The target is Excinuclease ABC subunit C from an Oceanospirillaceae bacterium.

Target sequence: MNTDINHIIVNGAQIAFNKMRRAQSFNARLYYYAEIGVYLEVSLSHGAGITAESHEQIDEIYKQATHFHMSENKRSRRVN

Starting minibinder: MKKKKKKIKKKLKEKLKKIEKMSKKNKDDKEVQRILNEFKKLLLLLLFIISNEEGEDGEDLEEGMENFELLFAFIEIFIKKKKKKKK

Predicted complex (target, then binder):
Amino acid sequence: MNTDINHIIVNGAQIAFNKMRRAQSFNARLYYYAEIGVYLEVSLSHGAGITAESHEQIDEIYKQATHFHMSENKRSRRVN
Amino acid sequence: MKKKKKKIKKKLKEKLKKIEKMSKKNKDDKEVQRILNEFKKLLLLLLFIISNEEGEDGEDLEEGMENFELLFAFIEIFIKKKKKKKK
Repeated sequence: MNTDINHIIVNGAQIAFNKMRRAQSFNARLYYYAEIGVYLEVSLSHGAGITAESHEQIDEIYKQATHFHMSENKRSRRVN
Repeated sequence: MKKKKKKIKKKLKEKLKKIEKMSKKNKDDKEVQRILNEFKKLLLLLLFIISNEEGEDGEDLEEGMENFELLFAFIEIFIKKKKKKKK
């Protein structure tokens, strides 16, 4: 199966978000969140064959990851 | 299991040198600089986690390292491809 760059980065960001949601520690969650950020930075490149649709998909994943991360941080504060 | 952490740290330090090499080769490409800067931050975060997390069960560590290595391979190819297009 031939996989183009757009499929690679969208799938990579999605996998990272799935693992972020499964993470059992703050540090693991933070790592996968940062991984999505790298995919987002790649998706902003011009002239590399990356489509606006792929960027929009990764941006949406990153927004969902941000909301998840902030929500989990609030729960950690309450346990204290 | 300190030997496992030592191997991973060595691999990460070698990859850090490769990132710096790629940055020097692409000084004039601001998009590449931003990507490499974010990727370097990710590497340093992973290094911090390995150095400061005792009792990490190894599944999370192994999984994170696998993901990082895949992303590293992708970034090398991506930057190489980007450079070709500038020619």

All structures and binding outcomes here are computed, not measured.

## Mutant 1

The first mutant is E38I+I49R+E63L. The binder's E38 lies against the target's like-charged E41, I49 rests on N27, and E63 forms salt bridges with K19 and R22. In the prediction, the change seems to hurt badly, so the starting design remains the running best. No reliable pose emerges, and the edits cannot be judged separately.

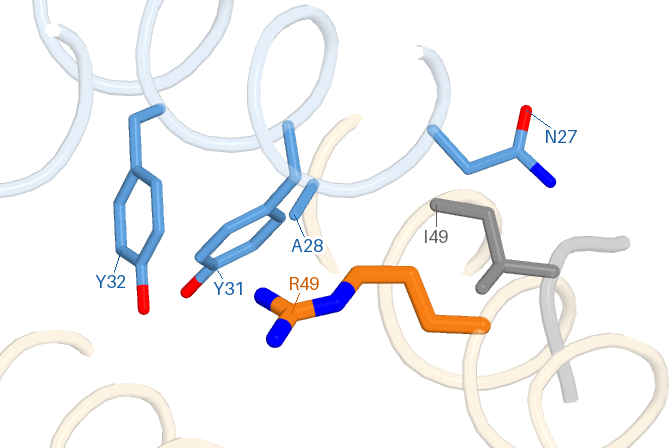
I49R near target N27, A28, Y31 and Y32, with the old side chain gray, the new one orange and the target's residues blue. The close-ups each come from a single predicted structure, whose polar contacts are dashed; the text counts only contacts that most of the models share.

## Mutant 2

The binder's L42 nestles among target Y31, A34, E35 and V38, while K85 hydrogen-bonds to the backbone of G47. L42G+K85L probably impairs binding severely. G42 only grazes A34, and L85 brushes G47 and A48. Glycine likely leaves a hollow and loosens the helix, though K85L may contribute.

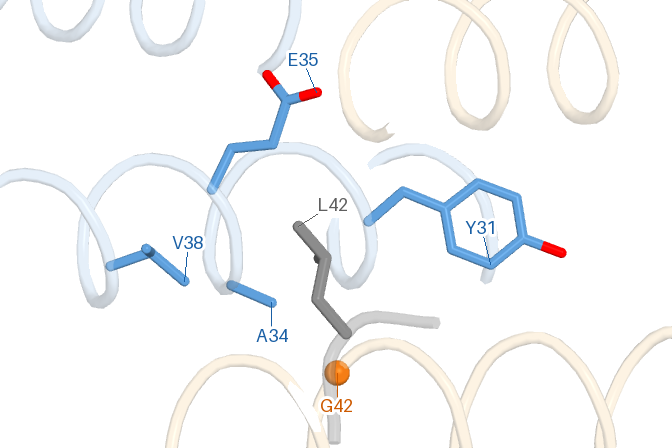
L42G with target Y31, A34, E35 and V38.

## Mutant 3

R34Y+L71W replaces the binder's salt bridge to target E41 and a leucine lying on V38 and Y39. The computed result is weaker binding. Y34 hydrogen-bonds to E41, and W71 to E35 and Y39, but the pose shifts and binder I35 loses E41. Making room for the larger rings may cost more than their bonds repay.

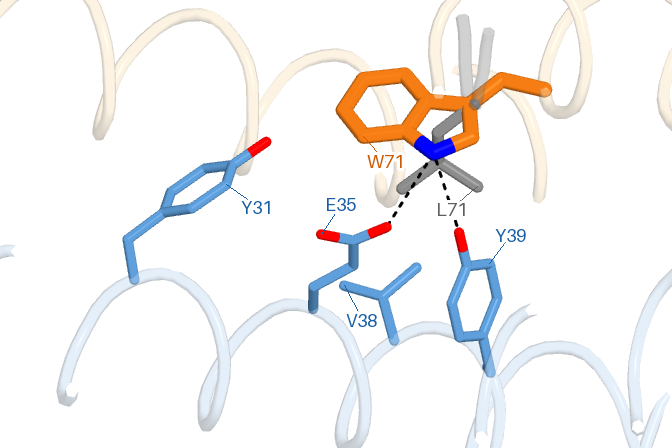
L71W with target Y31, E35, V38 and Y39.

## Mutant 4

E31S shortens a binder glutamate that rests on target S45 and hydrogen-bonds to both the backbone and side chain of H46. The variant's affinity is estimated to be lower than that of the running best. Serine scarcely meets S45 and appears too short to reach H46.

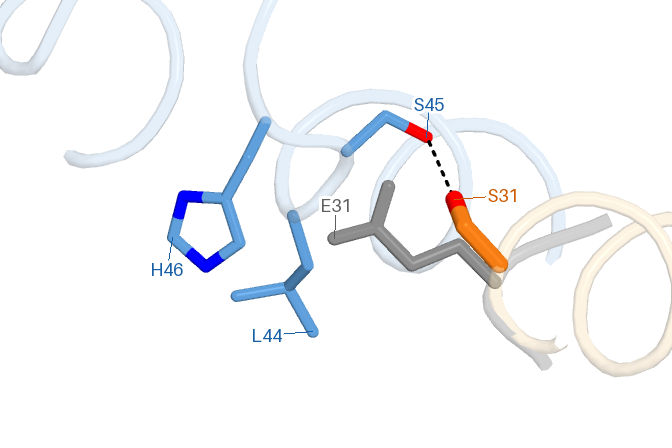
E31S with target L44, S45 and H46.

## Mutant 5

In the binder, I49 touches target N27, N67 hydrogen-bonds to K19, and F78 covers I5, V42, S45, A48 and I50. Built from the running best, I49V+N67H+F78Y is predicted to be the weaker binder. V49 keeps N27, and H67 bonds to E35 while touching I15, A16 and K19. Y78 retains only S45 and A48, perhaps because its hydroxyl suits the nonpolar patch poorly.

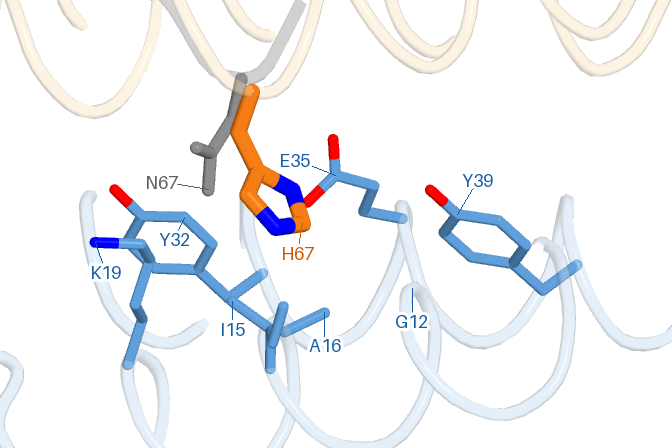
N67H with target I15, A16, K19 and E35.

## Mutant 6

E38D+E53Y alters the binder's acid beside target E41 and a loop residue hydrogen-bonded to N27. As a result, much predicted affinity is lost. The model finds no dependable pose, leaving the cause open, although aspartate would preserve the charge repulsion.

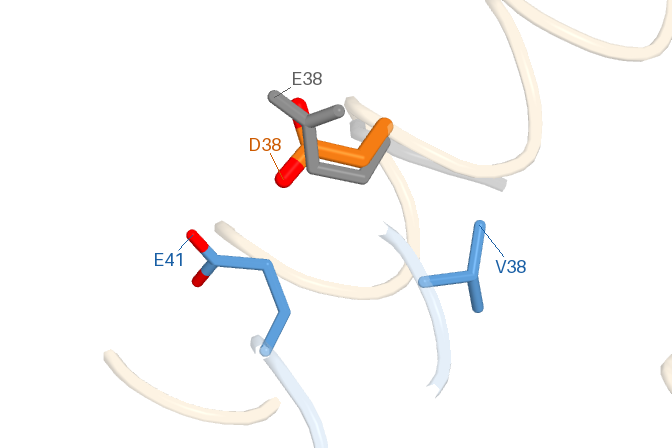
E38D, overlaid on the earlier pose, with target V38 and E41.

## Mutant 7

E63Q+F78N removes the binder charge paired with target K19 and R22, and the ring lying on I5, V42 and I50. The change seems to hurt modelled binding greatly. Q63 bonds to K19 through its backbone, and N78 just skims A48. Lost salt bridges and a polar amide facing nonpolar residues could both matter.

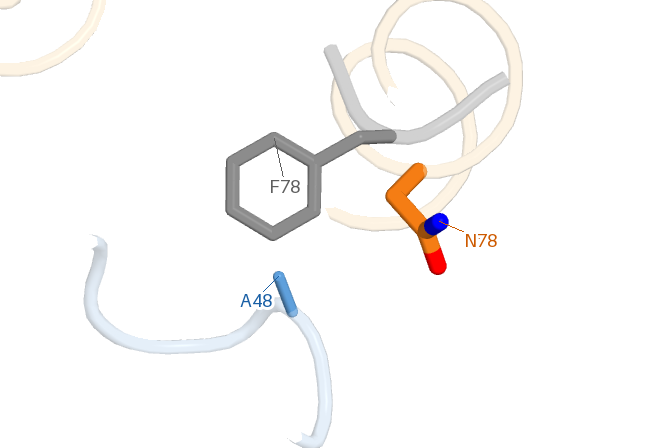
F78N near target A48, with the old binder overlaid on the new pose.

## Mutant 8

The binder's E31 bonds to target H46, L45 lies on L30 and Y31, and K82 brushes S45 and H46. E31K+L45V+K82R probably impairs binding sharply. Its placement is uncertain, but lysine cannot accept hydrogen bonds as glutamate does, which makes E31K a suspect.

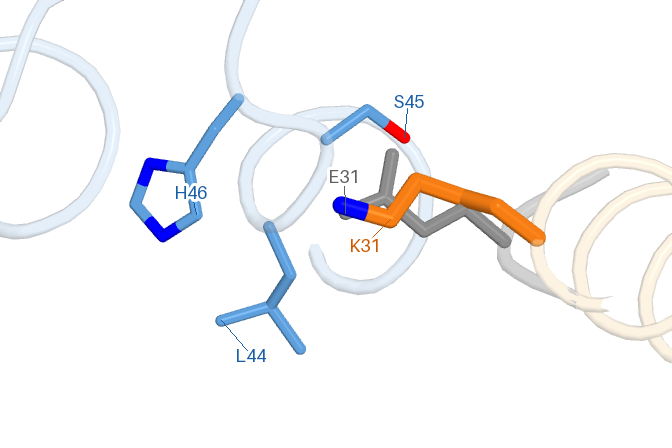
E31K with target L44, S45 and H46.

## Mutant 9

E31G removes the binder side chain that meets target S45 and H46. Computed for this edit: much weaker binding. G31 makes no lasting contact, and distant interactions fade too, including binder E63's salt bridge to K19. Together with E31S, this suggests that the glutamate steadies the wider interface.

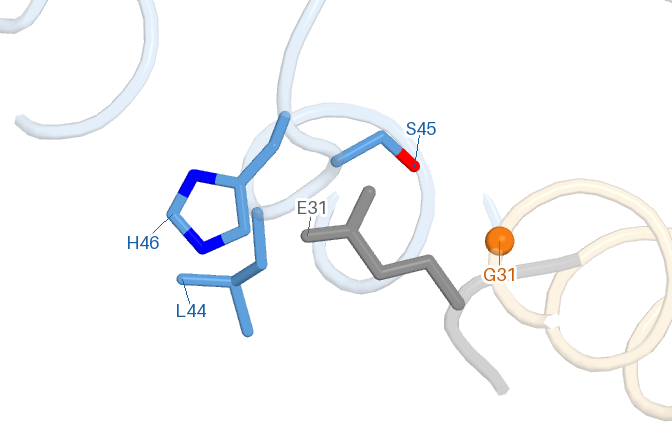
E31G with target L44, S45 and H46.

## Mutant 10

L42H+L45M changes neighboring binder leucines that together cover target L30, Y31, A34, E35 and V38. Affinity is estimated to be far below that of the running best. No convincing pose is found. A polar histidine may sit badly in this largely nonpolar site, but methionine's share is unknown.

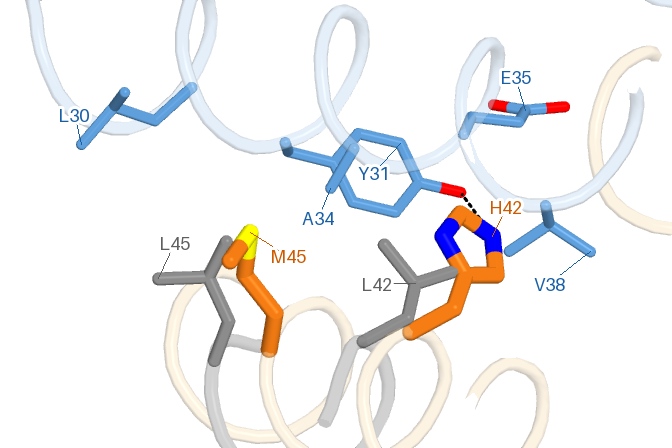
L42H+L45M with target L30, Y31, A34, E35 and V38.

## Mutant 11

The binder's F39 grazes target V38, L46 rests on Y31, and L71 lies on V38 and Y39. F39Y+L46V+L71I is predicted to bind much more weakly than the running best. The complex cannot be placed reliably, so contacts offer no explanation. Even chemically modest substitutions can be costly together.

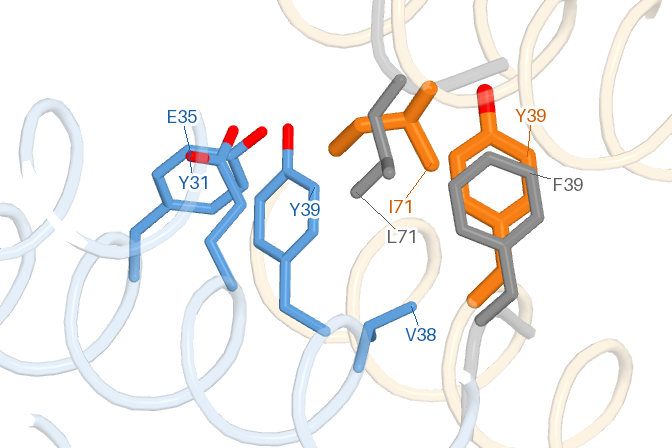
L71I+F39Y, overlaid on the earlier pose, with target Y31, E35, V38 and Y39.

## Mutant 12

F74L replaces a binder ring set against target I5, I8, I9 and V42. With this edit, predicted affinity is lost. Leucine keeps the isoleucines and exchanges V42 for Y39. It may fill the site less well in this design, though the contacts change too little to say.

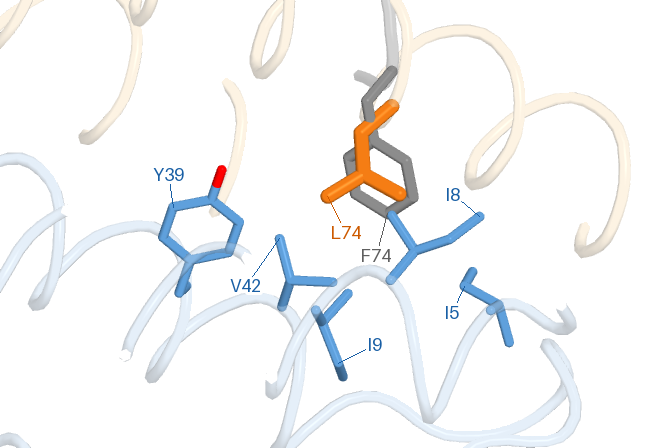
F74L with target I5, I8, I9, Y39 and V42.

## Mutant 13

L42M+I49P+F78I edits binder residues that meet target Y31 and V38, N27, and the patch around I5, respectively. The change seems to hurt considerably in the prediction. No trustworthy pose results. Proline may disrupt the binder's second helix, but its effect is not isolated.

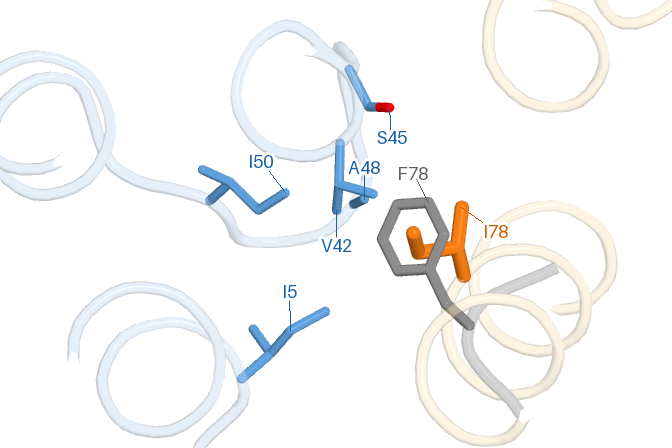
F78I, overlaid on the earlier pose, with target I5, V42, S45, A48 and I50.

## Mutant 14

The binder's I35 sits against target E41 and V42. I35E probably impairs binding heavily. Although the pose is unresolved, a likely reason is that the edit trades nonpolar contact with V42 for a negative charge beside E41.

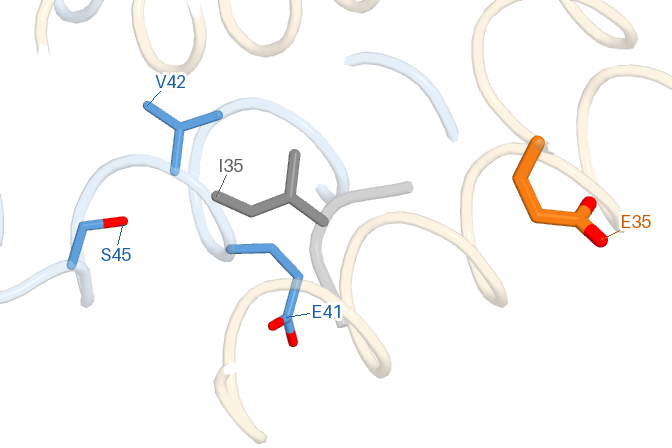
I35E, overlaid on the earlier pose, with target E41, V42 and S45.

## Mutant 15

E53A+L70Y changes the binder's hydrogen-bond partner for target N27 and a leucine with no persistent target contact. The calculation gives tighter binding, and this mutant becomes the running best. A53 lets go of N27, while Y70 reaches I8 and binder F39 settles onto V38. The added nonpolar contact may outweigh the lost bond, though neither edit is tested alone.

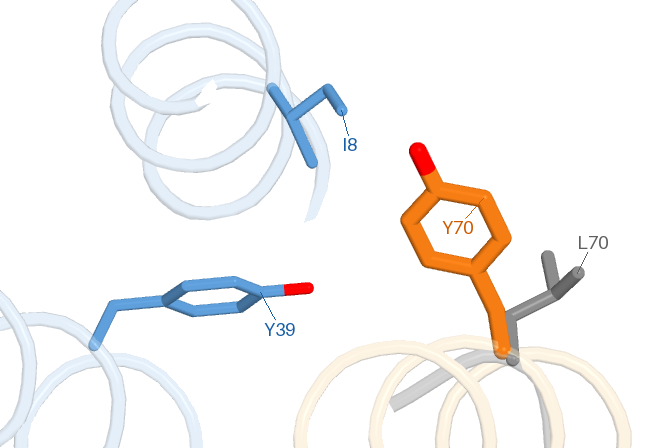
L70Y with target I8 and Y39.

## Mutant 16

F78V shrinks the binder residue covering target I5, V42, S45, A48 and I50. Its affinity is estimated to be higher than that of the running best, so the edit is carried forward. V78 touches only V42 and A48, but binder I75 now meets V42, K81 meets A48, and K82 bonds to the H46 backbone. A small nonpolar residue may let its neighbors settle closer. The earlier substitutions here came with other edits, so they make poor comparisons.

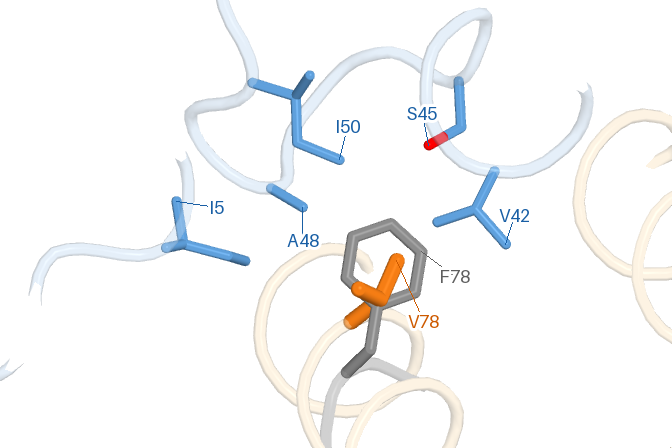
F78V with target I5, V42, S45, A48 and I50.

## Mutant 17

The binder's G64 hardly reaches target Y31 and Y32, N67 bonds to K19 and touches Y32, and F74 covers I5, I8 and I9. G64M+N67S+F74V is predicted to be the stronger binder and becomes the running best. M64 spreads over A28, Y31 and Y32, S67 bonds to E35, and V74 keeps I8. Binder V78 moves from V42 to I5, and E63 loses its salt bridge to K19. Methionine plausibly fills empty space, but the gain belongs to the set, especially as shrinking F74 to leucine was unfavorable earlier.

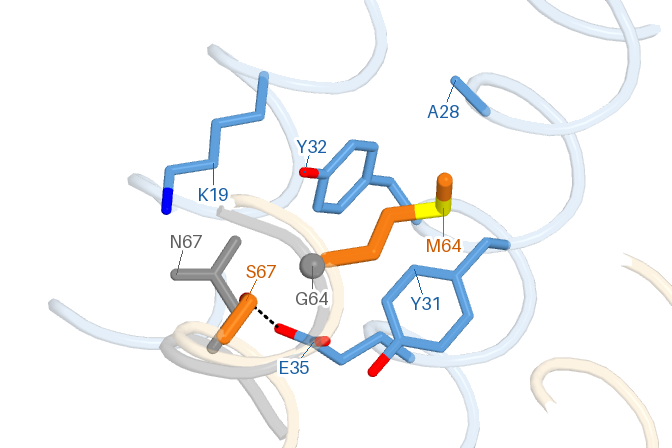
N67S+G64M with target K19, A28, Y31, Y32 and E35.

## Mutant 18

E31L+E38I+L71P alters binder residues that bond to target H46, graze V38 and E41, and lie on V38 and Y39, respectively. As a result, predicted affinity falls steeply. L31 touches S45 and G47 without bonding to H46, I38 rests on V38 and E41, and P71 meets E35 and Y39. The missing bonds and a proline within the third helix are both plausible causes.

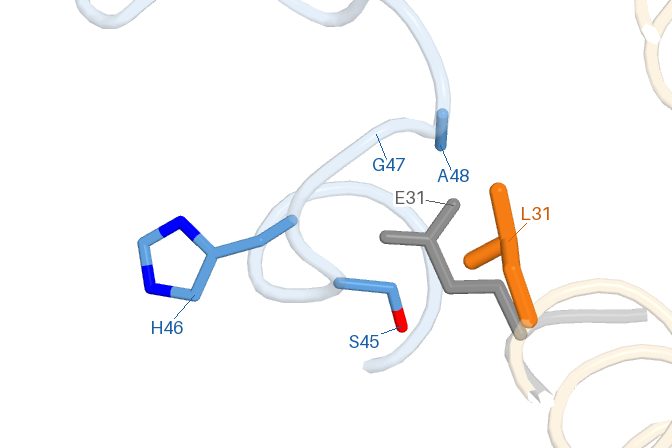
E31L near target S45, H46, G47 and A48, with the old binder overlaid on the new pose.

## Mutant 19

R34Q neutralizes the binder arginine that lies against target E41 and forms a salt bridge with it. The change seems to do essentially nothing to predicted binding, and it is not kept. Glutamine still rests on E41, suggesting that the charge pairing adds little.

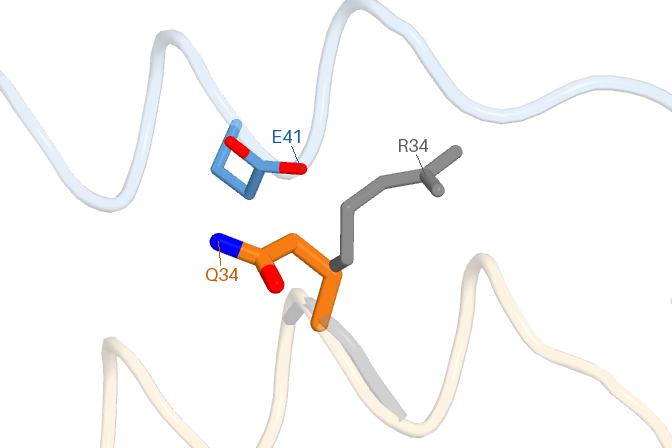
R34Q with target E41.

## What the target favors

The overall best is mutant 17, carrying E53A+G64M+N67S+L70Y+F74V+F78V. It is predicted to bind far better than the start, with a confidently modelled interface.

Final sequence: MKKKKKKIKKKLKEKLKKIEKMSKKNKDDKEVQRILNEFKKLLLLLLFIISNAEGEDGEDLEEMMESFEYLFAVIEIVIKKKKKKKK

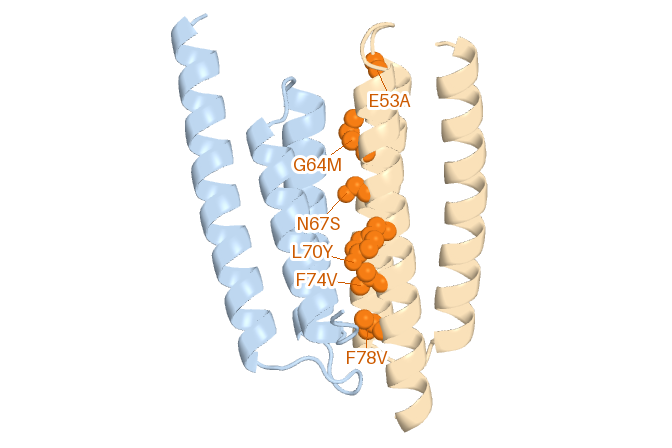
The whole final complex, with the target pale blue, the binder pale orange and side chains that differ from the start as orange spheres.

The predictions favor a largely nonpolar face on the binder's second and third helices, with a few well-placed polar groups. Single edits give the clearest guidance: glutamate at binder position 31 to bond with target H46, isoleucine at 35 against E41 and V42, and valine rather than phenylalanine at 78. Position 34 accepts either arginine or glutamine.

Combined edits give less certain support for keeping binder leucines 42, 45, 46 and 71 over the target surface from L30 to Y39. They also favor methionine at 64 against target Y31 and Y32, serine at 67 beside E35, and tyrosine at 70 with valine at 74 against I8.

The predictions argue against shortening binder E31 or placing an acid at 35 and, more tentatively, against glycine or histidine at 42 and prolines within the helices. Additional hydrogen bonds or broader contact by one side chain do not ensure tighter predicted binding, which appears to depend on how the neighboring residues fit as well.